# Editing a minibinder against a DUF1566 protein

The target is a DUF1566 domain-containing protein from Gammaproteobacteria.

Target sequence: MKGWILGLSLQLLAAPLLAEEVMTVIGPVQQIEVIEIGQGPNTAVDSCKDYSVSAEEVADFLRHAIVITNRQEHDWYLYGPCYATGTLTSRYGQWYWLLRNMGTGWLTPVTGETLVLGDPRQESSLEGD

Starting binder sequence: EIELEVELLLVTPDPSDKKGKTRYRAVGVIIIIDEDGKESFYAVQVEIDEKKGKAKKKIKYKDKKGKEIELELEVELEDGEIEAEVEIIKN

Co-folded model of the target and the binder:
Amino acid sequence: MKGWILGLSLQLLAAPLLAEEVMTVIGPVQQIEVIEIGQGPNTAVDSCKDYSVSAEEVADFLRHAIVITNRQEHDWYLYGPCYATGTLTSRYGQWYWLLRNMGTGWLTPVTGETLVLGDPRQESSLEGD
Amino acid sequence: EIELEVELLLVTPDPSDKKGKTRYRAVGVIIIIDEDGKESFYAVQVEIDEKKGKAKKKIKYKDKKGKEIELELEVELEDGEIEAEVEIIKN
Repeated sequence: MKGWILGLSLQLLAAPLLAEEVMTVIGPVQQIEVIEIGQGPNTAVDSCKDYSVSAEEVADFLRHAIVITNRQEHDWYLYGPCYATGTLTSRYGQWYWLLRNMGTGWLTPVTGETLVLGDPRQESSLEGD
Repeated sequence: EIELEVELLLVTPDPSDKKGKTRYRAVGVIIIIDEDGKESFYAVQVEIDEKKGKAKKKIKYKDKKGKEIELELEVELEDGEIEAEVEIIKN
């Protein structure tokens, strides 16, 4: 009987274009890498060492994040001292990211200005759980 | 000898504007193109007051050889569209 022509051959030829791009406030990014987890200031380092985030969770944050001011960060979000850091790549080169455990973060380019980010789903006036 | 371009990546109304003032936050990248066509990038953001319709920002950029140049980014809001341009300011 017949061969199985299903998506096997198609996957081999088309699958390289299913890159892990994430659409963010700086456009498409890729190569999201977690470098450090469980970080925090000296006064909270012991309580922060269990803080962890995956690259997928960072991608989810970046997908929903908006650019905010320092005042909006202070006024709209709870401050969480624990954070993770890593890198990602856009067409404009590599960026460093920092993600805090309460829904804010930063994107820092190699050259240029740091963007302060907030996930609107995690503002202090939360809905649902 | 060098060429400058700017790309706007994001232009949004400021979500906290509640006093009848509308401001926009523009995030962009200045693209510096040397004589060989090699691109360098500088990420930038600026706020534009809708009533003013214009914002300027000075940027000190240092290339990989350590040469410092000063750039001026101007962003203009006109008829609901935002445009940006950048030029060299000589010291």

All structures here, and all judgments of whether an edit helps, hurts or preserves binding, are computed rather than measured.

## 1. R23E and V29F

Problem: The starting binder is the first baseline. What do R23E and V29F, both on its second strand, do together?

Solution: Predicted affinity falls sharply, and the baseline stays. Position 23 has no steady target contact before or after. Phe29 keeps valine's contact with target Tyr92 and adds Trp95, but binder Leu9 and Leu10 lose their hold on target Val25, Ile26 and Tyr92. The larger ring may displace the first strand, though this mutant cannot separate the edits.

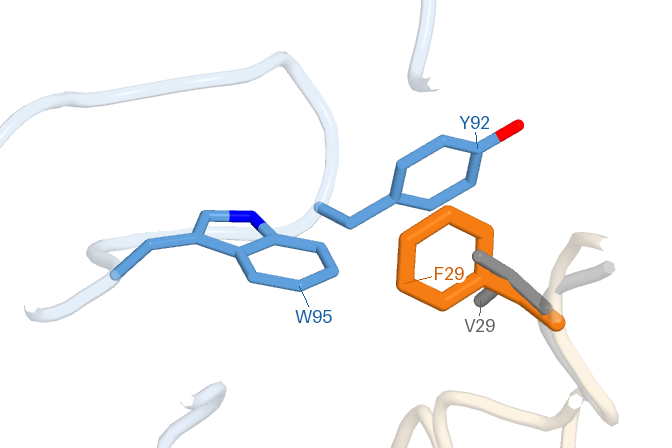
V29F beside target Tyr92 and Trp95, with the old side chain gray, the new one orange and target residues blue. Each close-up shows one of several predicted models, with close polar atoms joined by dashes; the description keeps to bonds found in a majority of the models.

## 2. F41D

Problem: How does F41D, on the binder's third strand, affect the interface?

Solution: The modelled interaction gets much weaker, so the edit is dropped. Asp41 still touches target Tyr92, but the backbone hydrogen bond to target Thr111 disappears. A short, charged side chain is probably a poor substitute for phenylalanine against an aromatic ring.

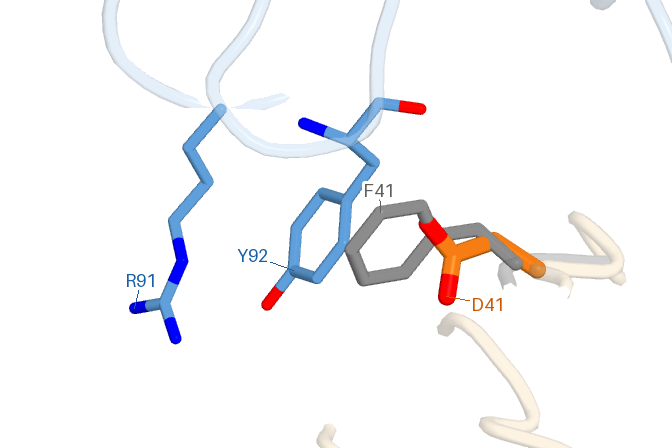
F41D with target Arg91 and Tyr92.

## 3. R23M

Problem: What happens when R23M removes a charge from the second strand?

Solution: Predicted affinity is about the same, and the baseline stands. Neither side chain steadily contacts the target. Binder Ser16 loses contact with target Trp76, and binder Phe41 loses its backbone hydrogen bond to target Thr111, which suggests that neither interaction is essential.

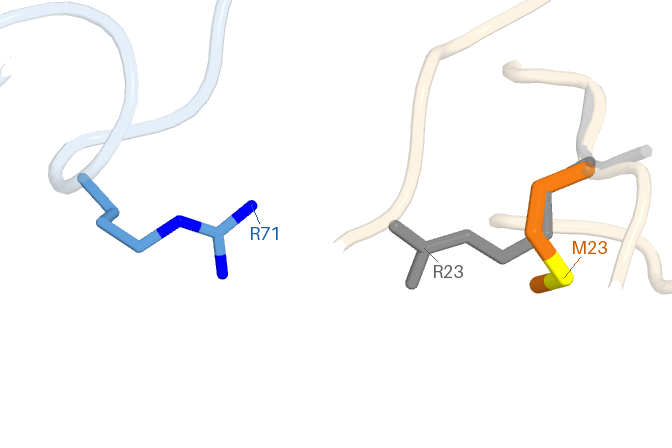
R23M with target Arg71.

## 4. D14P and F41G

Problem: What comes of pairing the loop edit D14P with F41G on the third strand?

Solution: The mutant is far inferior by the score and is discarded. In the baseline, Asp14 hydrogen-bonds to target Gln72, while Phe41 engages target Tyr92 and Thr111. The mutant cannot be placed reliably on the target, so its contacts are unknown. Proline lacks aspartate's hydrogen-bonding group and glycine has no side chain, so either edit could be responsible.

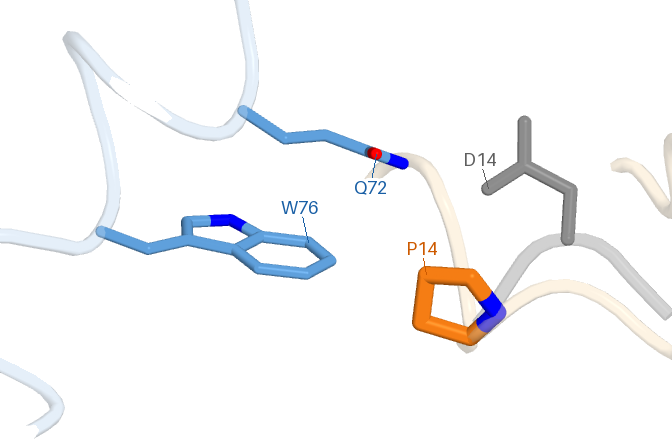
D14P, laid onto the baseline's pose, with target Gln72 and Trp76.

## 5. S16T and Y42I

Problem: How does the binder fare with S16T in the loop and Y42I on the third strand?

Solution: It is predicted to bind more weakly, and neither edit is kept. Thr16 rests against target Gln72 and Trp76 but lacks serine's hydrogen bond to Gln72. Ile42 touches target Thr111 without reaching Gly112 as tyrosine does, and binder Phe41 loses its backbone bond to Thr111. The cost cannot be assigned to one edit.

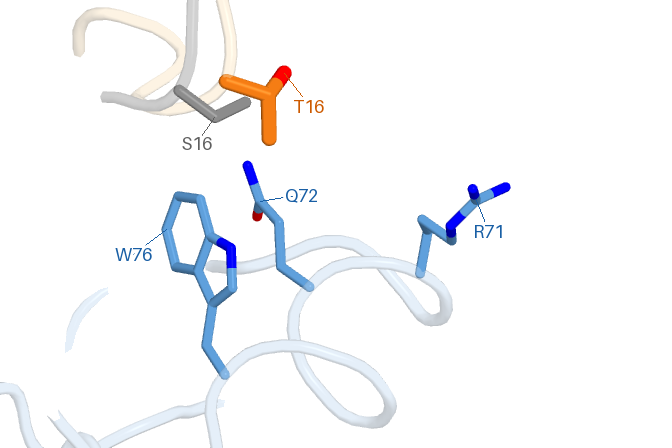
S16T with target Arg71, Gln72 and Trp76.

## 6. L9M

Problem: L9M exchanges one hydrophobic side chain for another on the first strand. Does it matter?

Solution: The modelled interface deteriorates badly, so leucine stays. Leu9 nestles against target Ile26 and Tyr92, whereas Met9 only grazes Val25. Binder Leu10 also loses target Val25, and the backbone bond from binder Phe41 to target Thr111 goes. This site seems to need a particular shape as well as hydrophobicity.

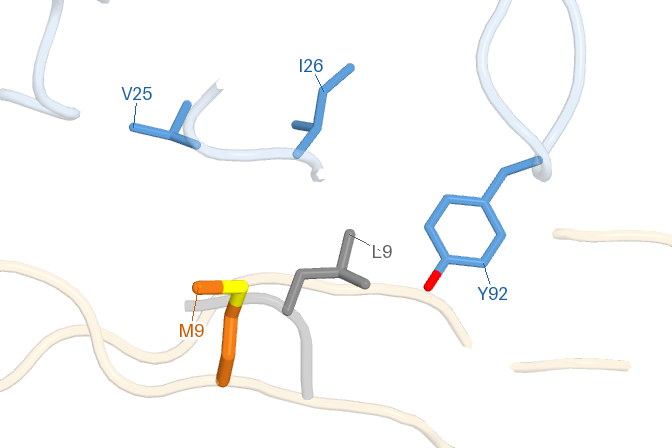
L9M with target Val25, Ile26 and Tyr92.

## 7. Y42T

Problem: What does the third-strand edit Y42T do on its own?

Solution: Predicted affinity falls steeply, and the edit is rejected. Like isoleucine earlier, Thr42 keeps target Thr111 but loses Gly112, and neighboring Phe41 again gives up its backbone bond. Both replacements are probably too short to cover this target loop as tyrosine's broad ring does.

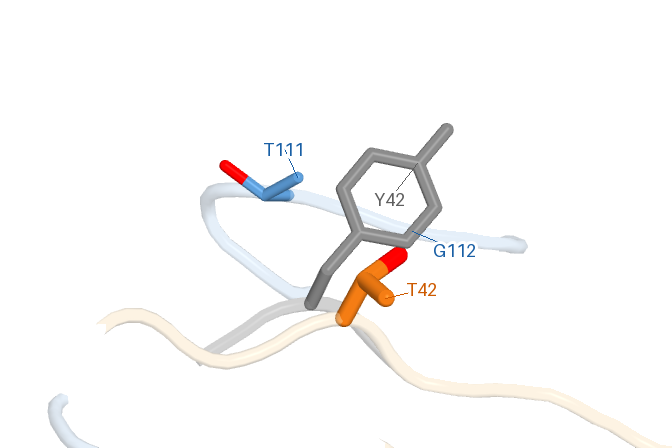
Y42T with target Thr111 and Gly112.

## 8. R25E

Problem: R25E reverses a charge on the second strand. How does the interface respond?

Solution: The modelled interaction gets weaker, leaving the baseline in place. Arg25 lies along target Val67 and Ile68 and hydrogen-bonds to the Val67 backbone, while Glu25 merely brushes Thr69. Binder Gln45 also loses its contacts with target Thr114 and Leu115. A negative charge may be poorly suited to this uncharged stretch of the target.

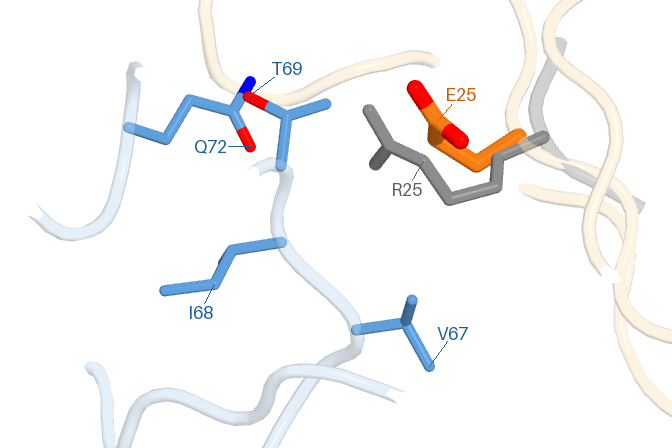
R25E with target Val67, Ile68, Thr69 and Gln72.

## 9. S16D and A43V

Problem: What is the effect of S16D in the loop together with A43V on the third strand?

Solution: Predicted affinity rises, and this mutant becomes the baseline. Asp16 trades serine's contacts with target Gln72 and Trp76 for a salt bridge to Arg71, on a target helix. Val43 keeps alanine's contacts with target Trp95 and Pro109 and its backbone hydrogen bonds with Thr111 and Glu113. Target Val67 gains binder Leu10 as a packing partner and loses Arg25. The charge pair or valine's extra bulk could explain the gain, but neither is tested alone.

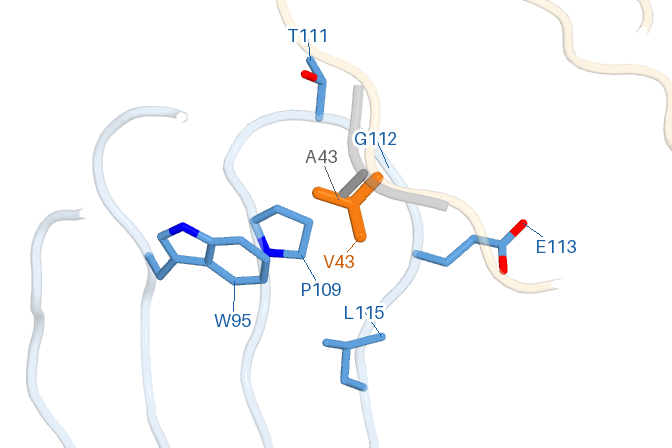
A43V with target Trp95, Pro109, Thr111, Gly112, Glu113 and Leu115.

## 10. F41M

Problem: On this new baseline, what does F41M do?

Solution: The mutant is inferior by the score, so phenylalanine remains. Met41 still leans on target Tyr92, but its backbone no longer bonds to target Thr111. With aspartate and methionine both falling short, the likely preference is for a flat aromatic ring beside Tyr92.

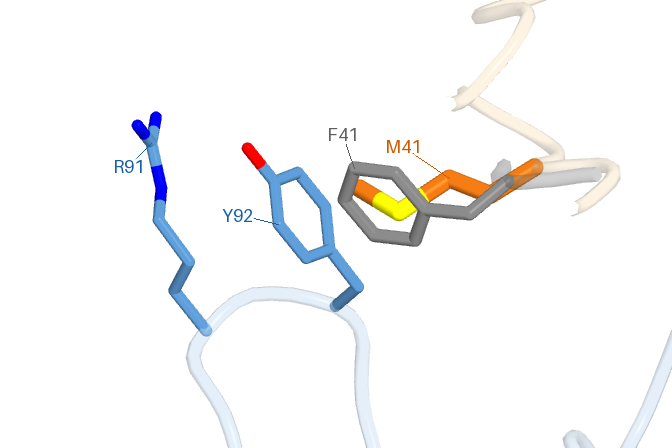
F41M with target Arg91 and Tyr92.

## 11. Q45M

Problem: Q45M makes a polar third-strand side chain nonpolar. What follows?

Solution: The modelled interaction is essentially unchanged, and the edit is not adopted. Met45 keeps the backbone hydrogen bond to target Glu113 but loses glutamine's contacts with Thr114 and Leu115. Meanwhile, binder Asp16 meets target Trp76 and binder Arg25 settles back against target Val67, perhaps offsetting the loss.

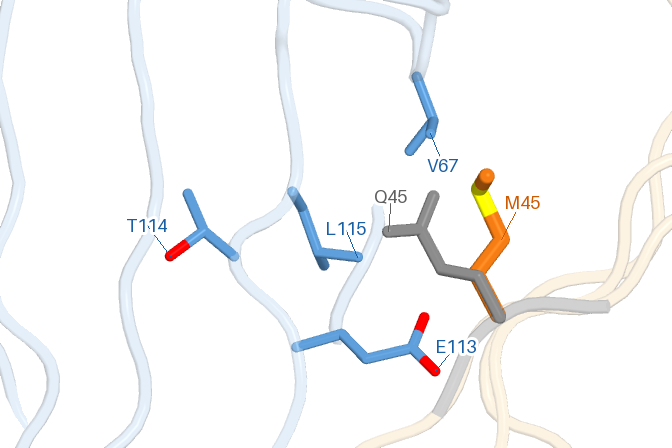
Q45M with target Val67, Glu113, Thr114 and Leu115.

## 12. T12Q

Problem: What does T12Q, a longer polar side chain on the first strand, change?

Solution: Predicted affinity holds about level, so the baseline keeps Thr12. Threonine has no steady target contact, whereas Gln12 hydrogen-bonds to the backbone of target Val67, and binder Arg25 regains its packing there. A new hydrogen bond may only repay the cost of taking polar groups out of water.

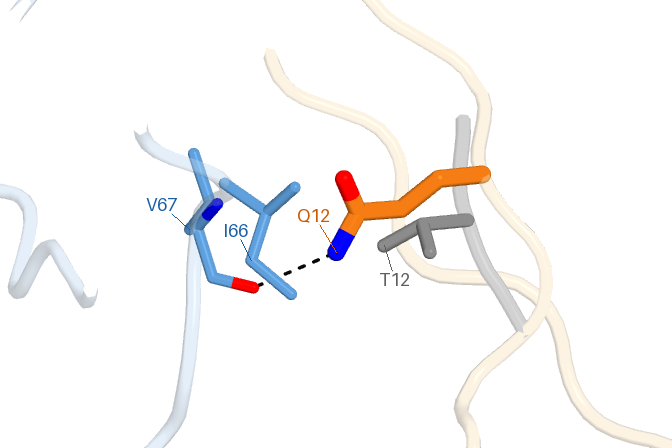
T12Q with target Ile66 and Val67.

## 13. L9W

Problem: How does the binder respond when L9W puts a large ring on the first strand?

Solution: It is predicted to bind more weakly, and the edit is set aside. Trp9 touches target Val25 and Ile26 and hydrogen-bonds to the Val25 backbone, but gives up leucine's contact with Tyr92. Binder Leu10 also loses target Val25 and Val67. As with methionine, the likely trouble is failing to bridge Ile26 and Tyr92 while unsettling a neighbor.

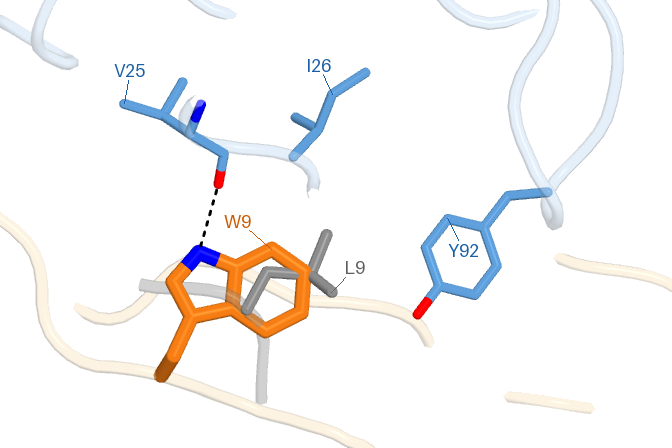
L9W with target Val25, Ile26 and Tyr92.

## 14. L10Q

Problem: Next door, L10Q replaces a hydrophobic side chain with a polar one. What is the result?

Solution: The modelled interface improves, and L10Q joins the baseline. Gln10 preserves leucine's contacts with target Val25 and Val67 and adds a hydrogen bond to the Val67 backbone. Binder Arg25, Phe41 and Val43 gain contacts with target Thr69, Arg91 and Leu115, respectively, although binder Asp14 loses its bond to target Gln72. Glutamine plausibly suits a site that offers both nonpolar side chains and exposed backbone.

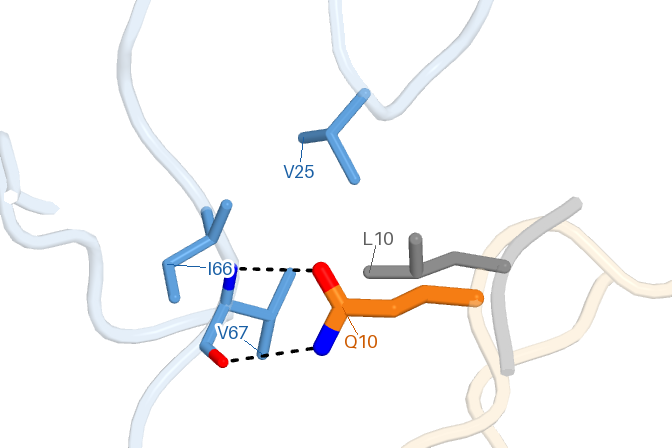
L10Q with target Val25, Ile66 and Val67.

## 15. R25H

Problem: With Gln10 in place, what does R25H do on the second strand?

Solution: The mutant is predicted to bind more tightly and becomes the baseline. His25 touches target Thr69 just as arginine does, so the contact changes lie elsewhere. Binder Asp14 gains a salt bridge to target Arg71 and recovers its bond to Gln72, and binder Gln45 adds a hydrogen bond to target Glu113. Binder Pro15 loses its packing with target Gln72 and Trp76, as does binder Asp16 with Arg71. The smaller, mostly neutral histidine may let the loop resettle near that positive charge.

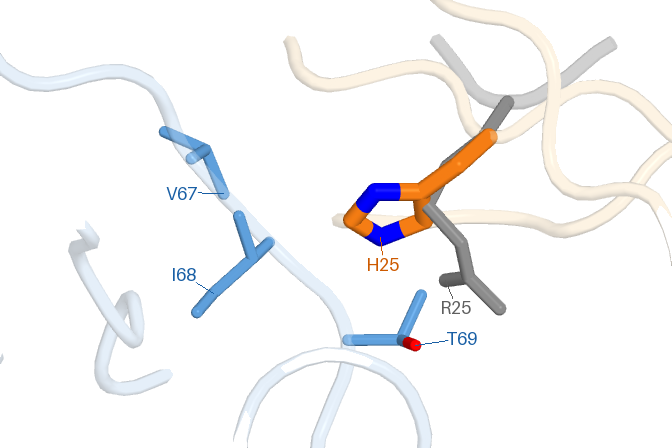
R25H with target Val67, Ile68 and Thr69.

## 16. L9I and V43S

Problem: What happens when L9I on the first strand accompanies V43S on the third?

Solution: The mutant is about equal by the score, and the baseline is retained. Ile9 bridges target Ile26 and Tyr92 as leucine does. Ser43 keeps target Trp95 and the backbone pairing with Glu113, and adds a side-chain hydrogen bond to the Glu113 backbone, but loses Pro109, Leu115 and the pairing with Thr111. Binder Gln45 loses its newly gained bond to Glu113. Gains and losses may cancel, within or between the edits.

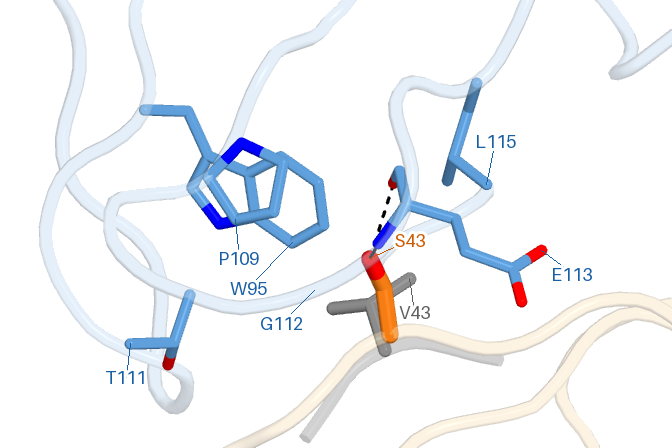
V43S with target Trp95, Pro109, Thr111, Gly112, Glu113 and Leu115.

## The best design and what the target wants

Mutant 15 is the best overall, carrying L10Q, S16D, R25H and A43V. Its interface is modelled with confidence, and it is predicted to bind far more tightly than the starting binder.

Final sequence: EIELEVELLQVTPDPDDKKGKTRYHAVGVIIIIDEDGKESFYVVQVEIDEKKGKAKKKIKYKDKKGKEIELELEVELEDGEIEAEVEIIKN

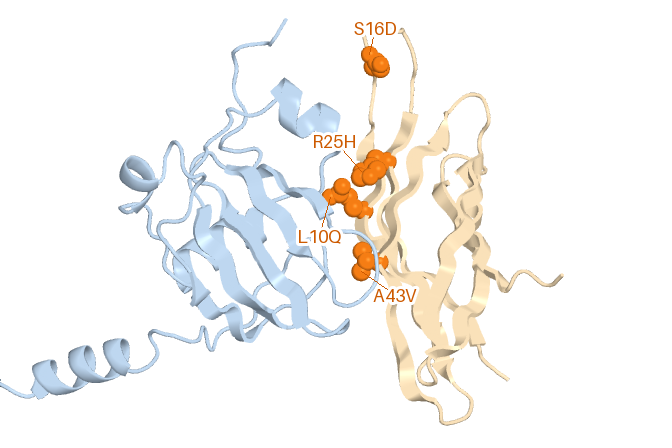
The final complex, with the target pale blue, the binder pale orange and side chains that differ from the start as orange spheres.

The predictions favor a hydrophobic cluster around target Tyr92. It uses a branched aliphatic residue at binder position 9 that also reaches target Ile26, valine at 29 and phenylalanine at 41. Binder Glu7 and Glu39 border it with salt bridges to target Arg91.

Along target Thr111 to Glu113, they favor backbone hydrogen bonds from the binder's third strand, with Tyr42 covering the target loop and a small residue at 43 against target Trp95. Binder Lys57 pairs with Glu113, while position 45 tolerates methionine.

Near target Val67 and Thr69, the preferred binder residues are glutamine at 10, which both packs and hydrogen-bonds, and histidine at 25. Target Arg71 appears to suit an acidic binder loop, with Asp14 supplying the final salt bridge.

The predictions disfavor methionine or tryptophan at binder position 9, losing the rings at 41 or 42, and glutamate at 25. Phenylalanine at 29 and proline at 14 are suspect too, though each appears only alongside another edit.